Scientist: The target is an NR LBD domain-containing protein from Tylenchina: MLMNLLNTEIKISRGDTLKDPAEIYPLHITIREVIENPSKIKGKRTEMRYEPYRMAKNEELCLIVYRRVLAAIDWVEYLAEMVDGLSTDDRIALVKSCFAPLLLFKCSARTAMVTEKDDILCLSNFAFVPRNIAKAYTDTYHLDNSLVERLINELVKPFRKLKITEEEVVCLSAIIVLNPMAKDLSETGIQKIS

The starting nanobody is: QVQLVESGGGSVQAGGSLRLSCAASGSTLLFFTMAWFRQAPGKGREGVAVIGGKAYYADAVKGRFTISQDNAKNTLYLQMNSLKPEDTAMYYCAAELLGLGDSYGTDPRDMDYWGQGTQVTVSS

Predicted starting complex, target first:
């Protein structure tokens, strides 16, 4: 149901702590351990906000990625219950399959929604990275500039033109997460999410 | 699909240096904990160095080897200094999806992707 997807997005984005990501991550715990014992990450979810208040530092990129892994796990856990449950192995397969495209999708959609600037990609934690504007910025960032340029041109601009909505974001998120082509997904798992 | 291709191996005298490279395609290294493993003849594959946000090293190479990555070039490096004959091995680049920060991802069973390896030979 669409309202439940919207509420899930809000809950995942708010997190459950006010601490900075650098105080919490890395957690030194596996995806399997989180799925098998969710209490181990209680209080470990920082807030994800996309307002572009500062340029991202290199050391922040991994922290942003760690938070997005937790978000991917939360989406898989929620959607697995909606499809009458999935095995732990199938949930892990979905997390590994959806993490990267979900991160790229969310950053692109949120950039389209929170700013009209055409030369930045918004990340969570109030940070942004510029498109390939200057060599000095490229050398400072250990992020592939062709990826950022492609995301701005191929996702952010179309999402902005279409005026992508919160409803569309959560529906597309569910589609990205429930990927029947995920590597190592069982035949039972494929049937349940098809 | 992520593909990893190692280069930079070769023969060198003890005390020498080599720099290994691992070019990645199909995804950005930012999404992975990257590691170097090595396998000497007749031995198991052992972890050498790992980087995911912070670098960690096996005791045998600490202070001599430096792992680094250049995300703009999508390439992982291993700088090997003060090489010893016991460093002779096939060296492998490996990637594990960046989980929740395993600080020493040296279990080969946890790696999602592997390179083909590059030989390093250190002669006395």
């Amino acid at each position: 149901m669409l309202m439940n997807l919207l509420n899930t997005e809000i809950k995942i984005s708010r997190g459950d702590t006010l601490k900075d990501p650098a105080e919490i991550y890395p957690l030194h715990i596996t995806i399997r351990e989180v799925i098998e014992n969710p209490s181990k990450i209680k209080g470990k979810r920082t807030e994800m906000r996309y307002e572009p208040y500062r340029m991202a530092k290199n050391e922040e990129l991994c922290l942003i990625v760690y938070r997005r892994v937790l978000a991917a796990i939360d989406w898989v856990e929620y959607l697995a219950e909606m499809v009458d449950g999935l095995s732990t192995d199938d949930r892990i397969a979905l997390v590994k399959s959806c993490f990267a495209p979900l991160l790229l999708f969310k950053c692109s959609a949120r950039t389209a929604m929170v700013t009209e600037k055409d030369d930045i990609l918004c990340l969570s934690n109030f940070a942004f990275v510029p498109r390939n504007i200057a060599k000095a910025y490229t050398d400072t960032y250990h992020l592939d500039n062709s990826l950022v340029e492609r995301l701005i041109n191929e996702l952010v601009k179309p999402f902005r033109k279409l005026k992508i909505t919160e409803e569309e974001v959560v529906c597309l998120s569910a589609i990205i997460v429930l990927n029947p082509m995920a590597k190592d997904l069982s035949e039972t798992g494929i049937q349940k999410i098809s | 699909q992520v593909q990893l291709v190692e280069s930079g191996g070769g023969s060198v005298q003890a005390g020498g240096s080599l720099r290994l490279s691992c070019a990645a395609s199909g995804s950005t290294l930012l999404f992975f904990t990257m590691a170097w493993f090595r396998q000497a003849p007749g031995k198991g594959r052992e972890g050498v160095a790992v980087i995911g946000g912070k670098a960690y090293y096996a005791d045998a190479v600490k202070g001599r080897f430096t792992i680094s990555q250049d995300n703009a070039k999508n390439t992982l490096y291993l700088q090997m200094n003060s090489l010893k004959p016991e460093d002779t091995a096939m060296y492998y680049c490996a990637a594990e999806l960046l989980g929740l920060g395993d600080s020493y991802g040296t279990d080969p069973r946890d790696m999602d992707y592997w390179g083909q390896g590059t030989q390093v030979t250190v002669s006395s």

Colleague: Every structure and outcome here is a computed prediction, not a laboratory measurement.

Scientist: Numbering each chain sequentially, the first candidate has L100E and D112N in the binder's CDR3. The start has no reliable pose, so the old contacts are unknown. Is this an improvement or a regression?

Colleague: A predicted regression, so the start remains the incumbent. The candidate cannot be placed reliably either, leaving no contacts to explain the result.

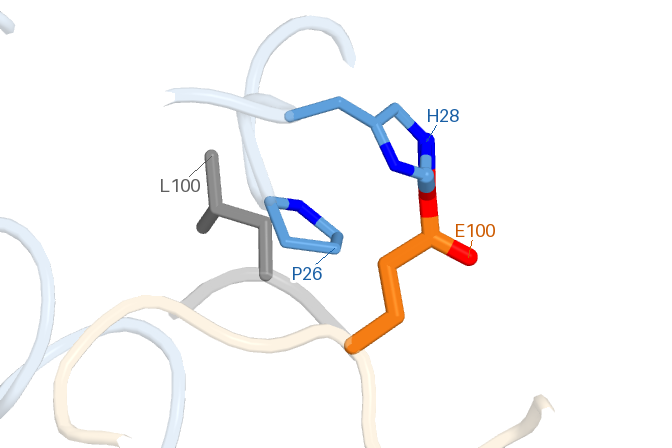
L100E near target P26 and H28, with the old binder overlaid on the new pose, the old side chain gray, the new one orange and target residues blue. Only one of the repeated predictions is pictured each time, with dashes for its possible hydrogen bonds; the text counts only contacts that most of the models share.

Scientist: What is the expected effect of pairing D112N with L30D in CDR1, again with no old contacts to go on?

Colleague: It is expected to diminish binding, and the pose stays uncertain. Both candidates share D112N and trade a leucine for an acid, so either kind of swap could be responsible.

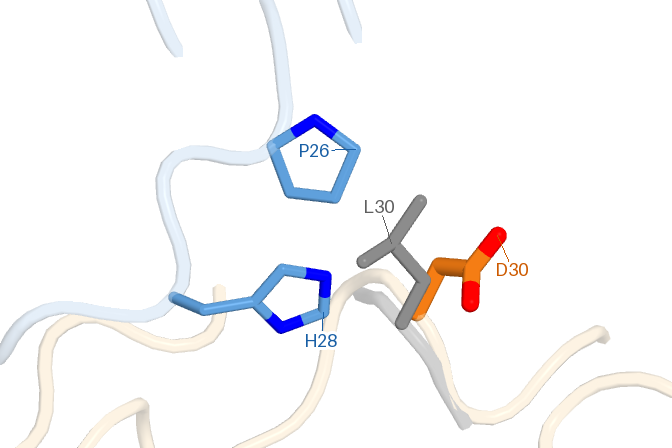
L30D in an overlay with target P26 and H28.

Scientist: From the same unplaced start, does L30M with L97I in CDR3 keep, gain or lose binding?

Colleague: It is likely to gain binding, and becomes the incumbent. A credible pose appears, with M30 against target H142 and L143, and I97 against target K96 and F99. Flexible methionine and beta-branched isoleucine may fit these surfaces better than leucine, though their contributions cannot be separated.

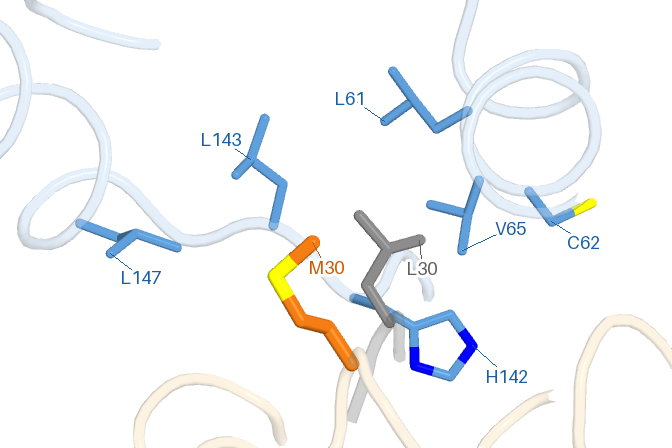
L30M among target L61, C62, V65, H142, L143 and L147.

Scientist: Next come M30L and G99A. Binder M30 rests on target H142 and L143, while G99 in CDR3 grazes target Y66 and V69. Should I expect a boost?

Colleague: No, expect a decline. The restored leucine lies against target L61 and V65 instead, and A99 only brushes target Y66. The cost could come from that relocation or from losing glycine's backbone freedom.

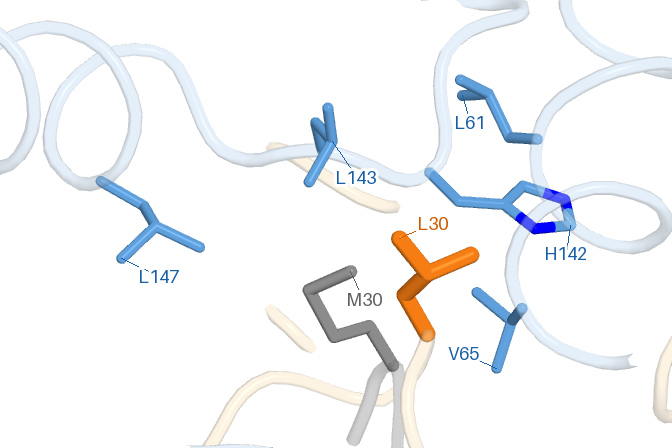
M30L with target L61, V65, H142, L143 and L147.

Scientist: M30E replaces that same methionine, and F32L changes a CDR1 residue with no consistent target contact. Is this candidate tighter or looser?

Colleague: Neither; predicted affinity about matches the incumbent, which stays. E30 keeps target H142, and L32 finds no steady partner. The pose shifts: binder F31 trades target L104 for Y141, and binder L98 gains target V95 and F99, while binder I97 loses target F99 and binder N71 loses target H142. Gains and losses may cancel.

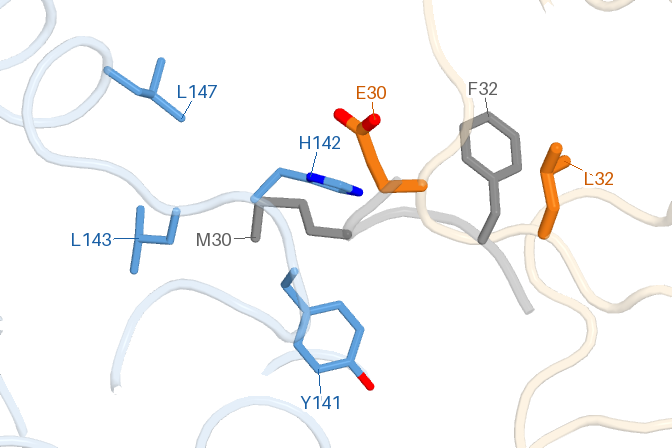
M30E and F32L with target Y141, H142, L143 and L147.

Scientist: Take G53S in CDR2 and E96L in CDR3. The glycine skims target Y66, and the glutamate has no regular target partner. Will this bind worse?

Colleague: No, it is predicted to bind better, and both swaps are carried forward. Neither new residue holds a steady target contact, but binder I97 now reaches target I31. The benefit may be indirect, through loop shape; the contacts do not settle it.

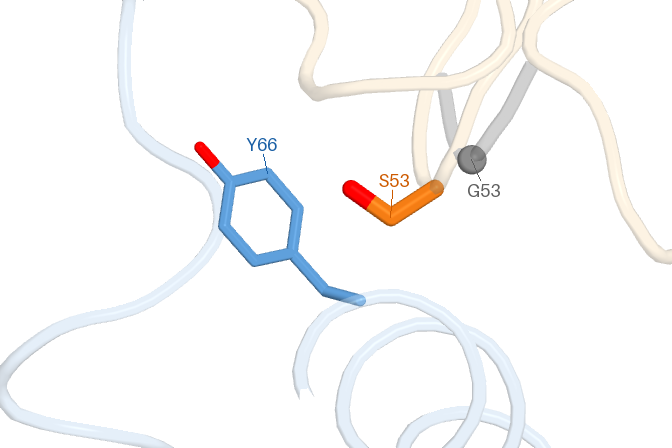
G53S beside target Y66.

Scientist: In this incumbent, binder F32 leans on target F99, while P108 in CDR3 has no lasting target contact. Is F32L with P108L an improvement or a regression?

Colleague: A regression, by prediction. L32 hardly reaches target F99, although binder N71 gains a hydrogen bond to the backbone of target Y141. F32L was tolerated alongside M30E, so either the ring matters more now that it meets the target, or losing proline's rigidity hurts.

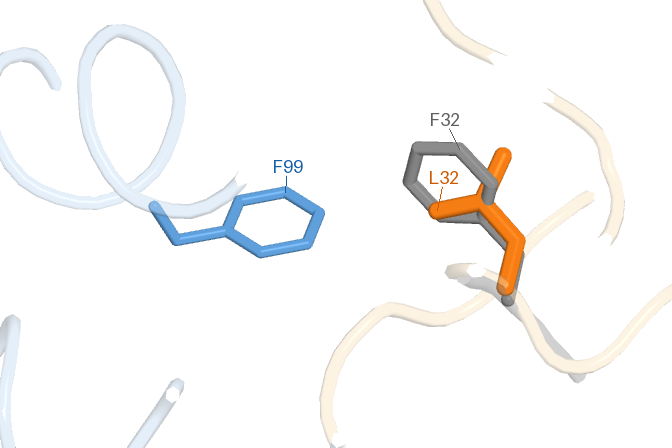
F32L beside target F99.

Scientist: What should F32V with D112W do? Binder F32 meets target F99, and binder D112 lies against target K96, forming a salt bridge and a backbone hydrogen bond.

Colleague: They are expected to diminish binding greatly, and no dependable pose remains. Tryptophan cannot supply the negative charge that complements lysine, and valine has less reach than phenylalanine. Either could explain the drop.

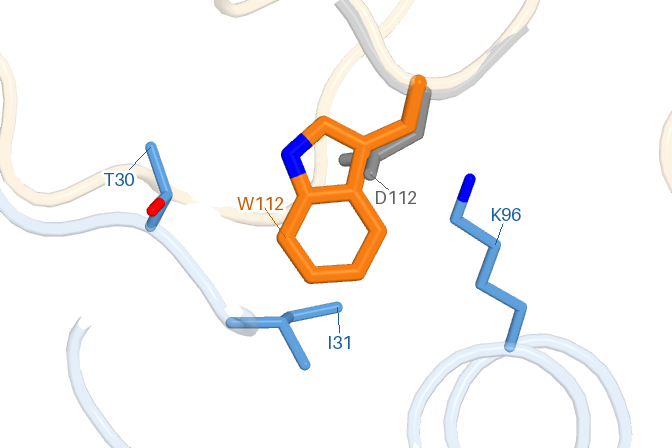
D112W in an overlay with target T30, I31 and K96.

Scientist: Now L98I and D110Q, both in CDR3. L98 nestles among target T30, I31, Y66 and V69, and D110 touches target T30. Is binding kept, gained or lost?

Colleague: Some is likely to be lost. I98 retains only target Y66, and Q110 just grazes target T30. Isoleucine branches closer to the backbone, which may stop it filling leucine's space, though D110Q could contribute too.

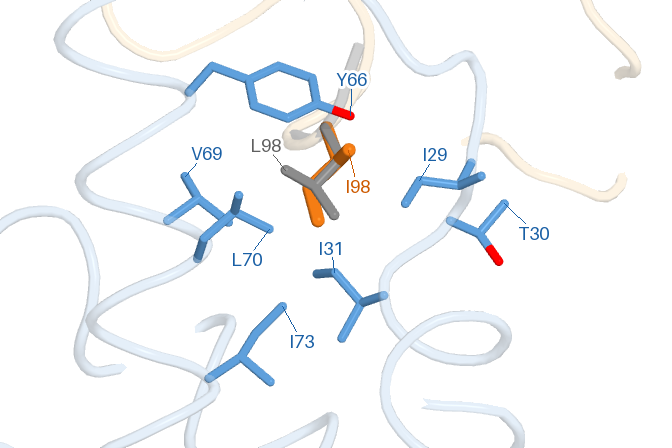
L98I among target I29, T30, I31, Y66, V69 and L70.

Scientist: Should I expect a boost from F31M with L98F? F31, in CDR1, sits against target F99, A100, L103 and L104, and binder L98 has the contacts just described.

Colleague: No, expect a steep decline. The candidate has no trustworthy pose. Phenylalanine may be too bulky at binder position 98, and methionine may cover the hydrophobic helical patch less well than a flat ring does.

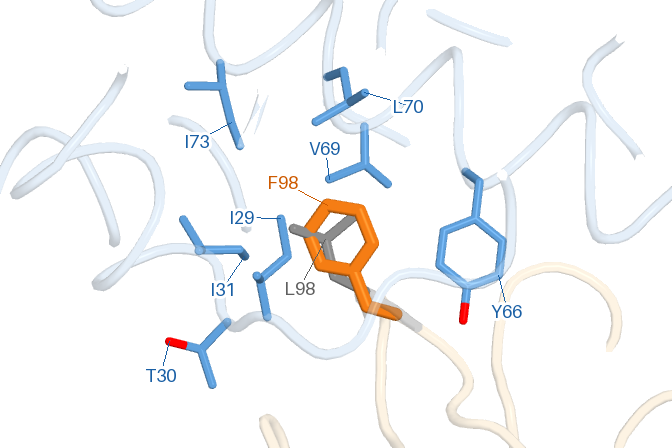
L98F with target I29, I31, Y66, V69, L70 and I73.

Scientist: L98P replaces that leucine again, together with S103G in CDR3, where serine lightly touches target H28. Tighter or looser?

Colleague: Looser, as modelled. P98 keeps only target Y66, and G103 still skims target H28. In a shifted pose, binder L100 forms backbone hydrogen bonds with target L27 and I29, but binder F32 loses target F99, and binder I97 loses target I31 and V69. The new bonds apparently do not repay the lost hydrophobic packing.

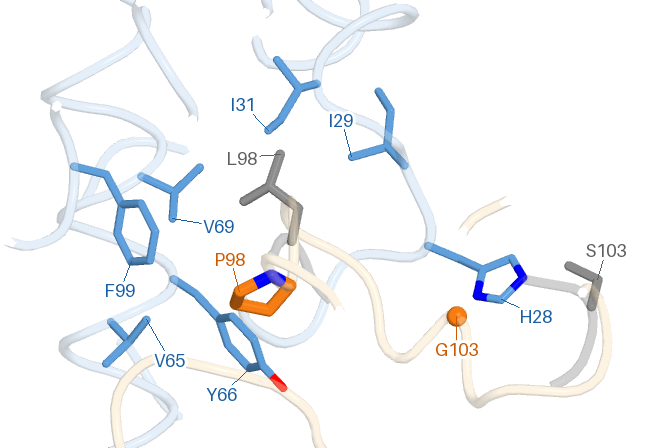
L98P and S103G with target H28, I29, I31, Y66, V69 and F99.

Scientist: Consider M30G with L100I. Binder M30 currently rests on target L143, and binder L100 only brushes target P26 and L27. Will this bind worse?

Colleague: No, it is predicted to bind far better, and becomes the incumbent. G30 scarcely meets target H142, but I100 settles among target Y25, P26, C62, L63 and Y66. Binder L98 adds target I29 and L70, and binder D102 hydrogen-bonds to target H28. Isoleucine plausibly seats CDR3 between the target's loop and helix, while glycine may give CDR1 room to adjust. Neither swap is tested alone.

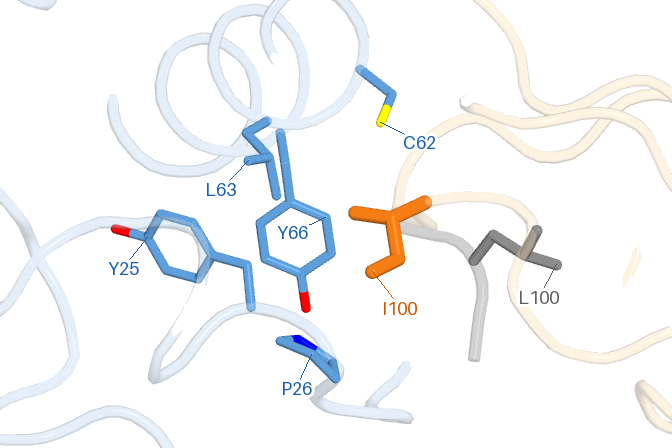
L100I in an overlay with target Y25, P26, C62, L63 and Y66.

Scientist: In CDR1, T28 grazes target L147 and F32 still lies on target F99. Is T28M with F32W an improvement or a regression?

Colleague: A large predicted regression, with no reliable placement. Tryptophan may be too big for the space beside target F99, which would make aromatic character alone insufficient. The longer methionine might also interfere.

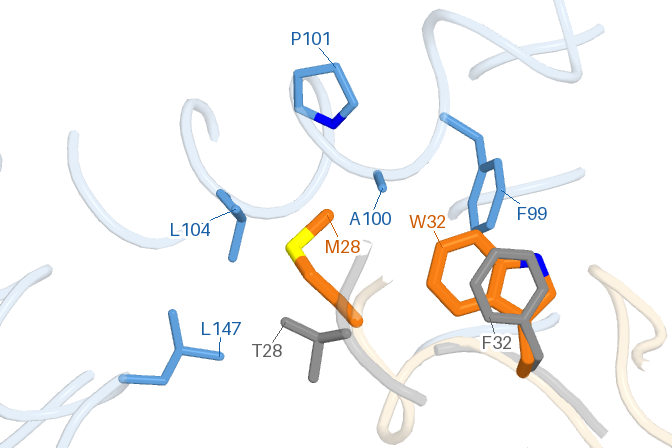
T28M and F32W in an overlay with target F99, A100, P101, L104 and L147.

Scientist: What is expected of G52D with S53A in CDR2? G52 makes a backbone hydrogen bond to target H142, and S53 by now rests against target E59.

Colleague: Binding is expected to fall sharply. Both contacts go, leaving D52 brushing target Y66 and A53 brushing target C62. Despite new CDR3 hydrogen bonds to target H28, binder Q1, L98 and I100 lose target K183, L70 and Y25, respectively. A charged side chain in place of glycine may prevent CDR2's close approach, and serine's hydroxyl may be missed.

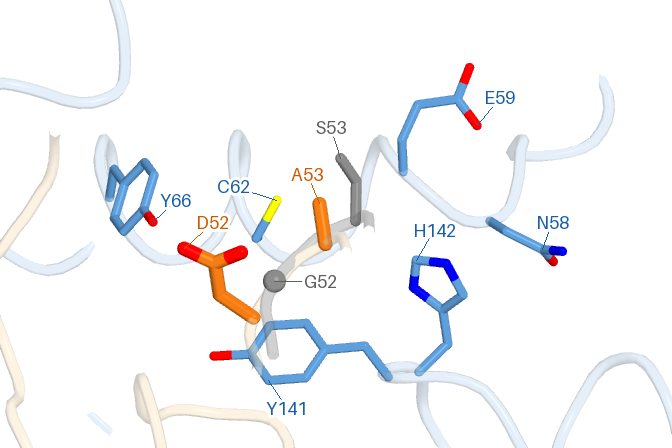
G52D and S53A with target N58, E59, C62, Y66, Y141 and H142.

Scientist: Does G30N with F31P keep, gain or lose binding? Binder G30 skims target H142, and binder F31 covers target F99, A100, L103 and L104.

Colleague: It is likely to lose a great deal. The binder adopts a different pose, with N30 against target Y141 and P31 lacking a steady partner. Proline removes the aromatic ring and constrains the backbone, probably costing CDR1 its anchor, although G30N may share the blame.

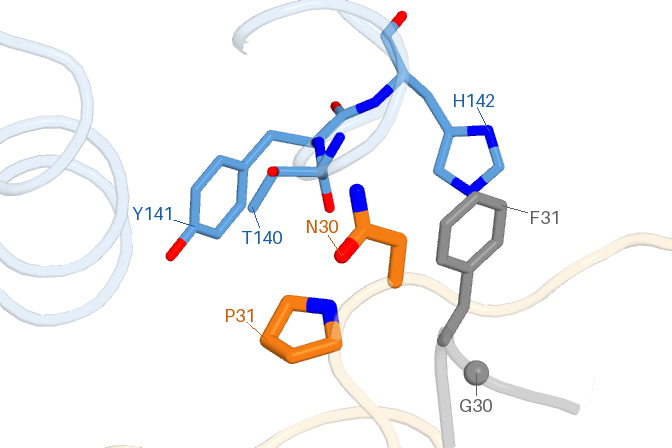
G30N and F31P in an overlay with target T140, Y141 and H142.

Scientist: Binder I97 contacts target I31, V69, K96 and F99, and binder D112 has its salt bridge to target K96. Should I97L with D112W boost binding?

Colleague: No, expect a large decline, with no convincing pose. Both candidates containing D112W fare this way, suggesting that the charge pair matters, but each also carries another interface swap.

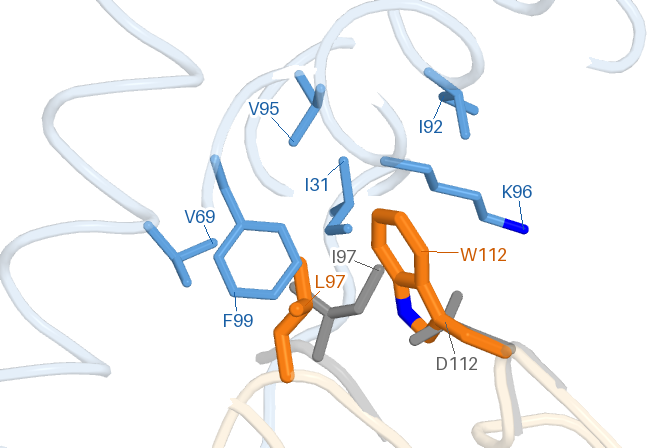
I97L and D112W in an overlay with target I31, V69, V95, K96 and F99.

Scientist: Suppose I97L comes with I100L instead, replacing the isoleucine among target Y25, P26, C62, L63 and Y66. Tighter or looser?

Colleague: Much looser in the prediction. L97 keeps only target V69 and F99, and L100 loses target Y25 and L63. Binder D112 and Y113 gain hydrogen bonds with target K96, but binder S53, L98 and D102 give up interactions with target E59, L70 and H28, respectively. Since leucine and isoleucine are isomers, shape is the likely cause.

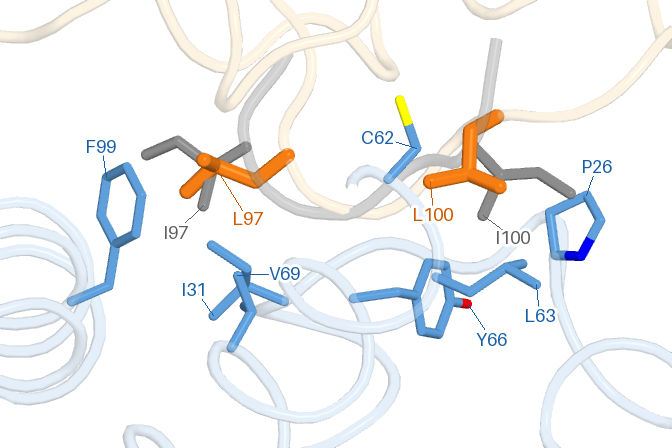
I97L and I100L with target P26, I31, C62, L63, Y66, V69 and F99.

Scientist: Will L98N with S103P bind worse? Binder L98 now spans target I29, T30, I31, Y66, V69 and L70, while binder S103 grazes target H28.

Colleague: Yes, far worse, as computed. N98 hydrogen-bonds to the backbone of target I29 and I31, and both new residues touch target T30. The pose shifts, and binder I100 gains target I31 and V69, but binder F31 loses target L103 and L104, and binder F32 loses target F99. A polar amide seems a poor substitute in this hydrophobic site, and proline may also redirect the loop.

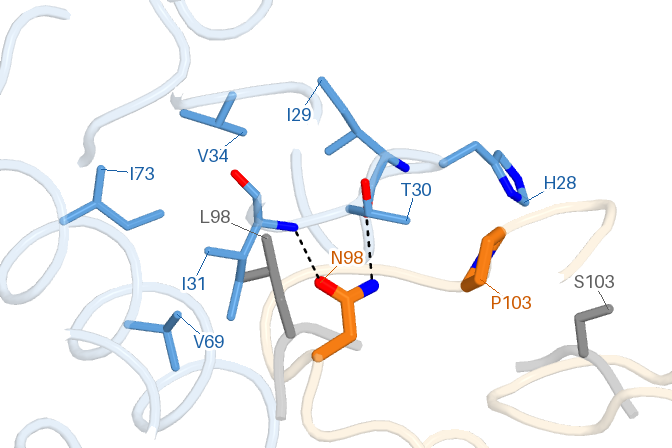
L98N and S103P with target H28, I29, T30, I31 and V69.

Scientist: Which design is best overall?

Colleague: The incumbent carrying L30G, G53S, E96L, L97I and L100I relative to the start. It has a confidently modelled interface and is predicted to bind far better than the starting nanobody. Its sequence is: QVQLVESGGGSVQAGGSLRLSCAASGSTLGFFTMAWFRQAPGKGREGVAVIGSKAYYADAVKGRFTISQDNAKNTLYLQMNSLKPEDTAMYYCAALILGIGDSYGTDPRDMDYWGQGTQVTVSS

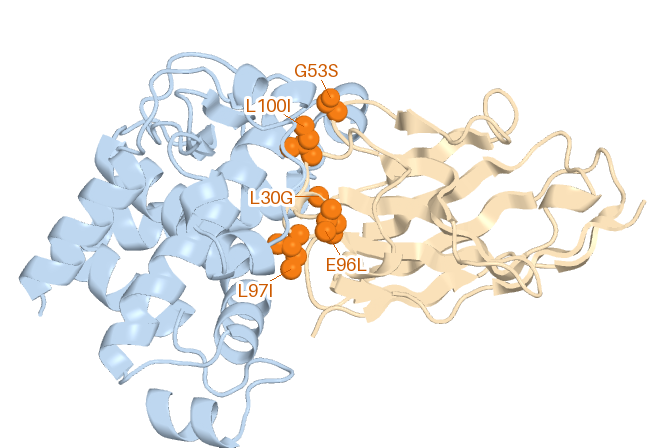
The whole final complex, with the target pale blue, the binder pale orange and side chains that differ from the start as orange spheres.

Scientist: What does this target want from a binder?

Colleague: The predictions favor a precisely shaped hydrophobic CDR3, though paired swaps make each preference an inference. Binder I97 bridges target I31, V69 and F99, binder L98 fills the space between target I29 to I31 and the helix bearing Y66, and binder I100 fits against target Y25, P26, C62 and L63. In CDR1, they favor phenylalanines at 31 and 32 for the patch around target F99, while binder position 30 needs no side chain.

Around that core, they favor an acid at binder 112 for target K96, a hydrogen-bond partner at binder 102 for target H28, and compact binder G52 and S53 near target H142 and E59. They argue against leucine at binder 97 and 100 together, replacing L98 or either phenylalanine, adding charge at 52, and putting tryptophan at 112. Extra hydrogen bonds are not predicted to make up for lost hydrophobic fit.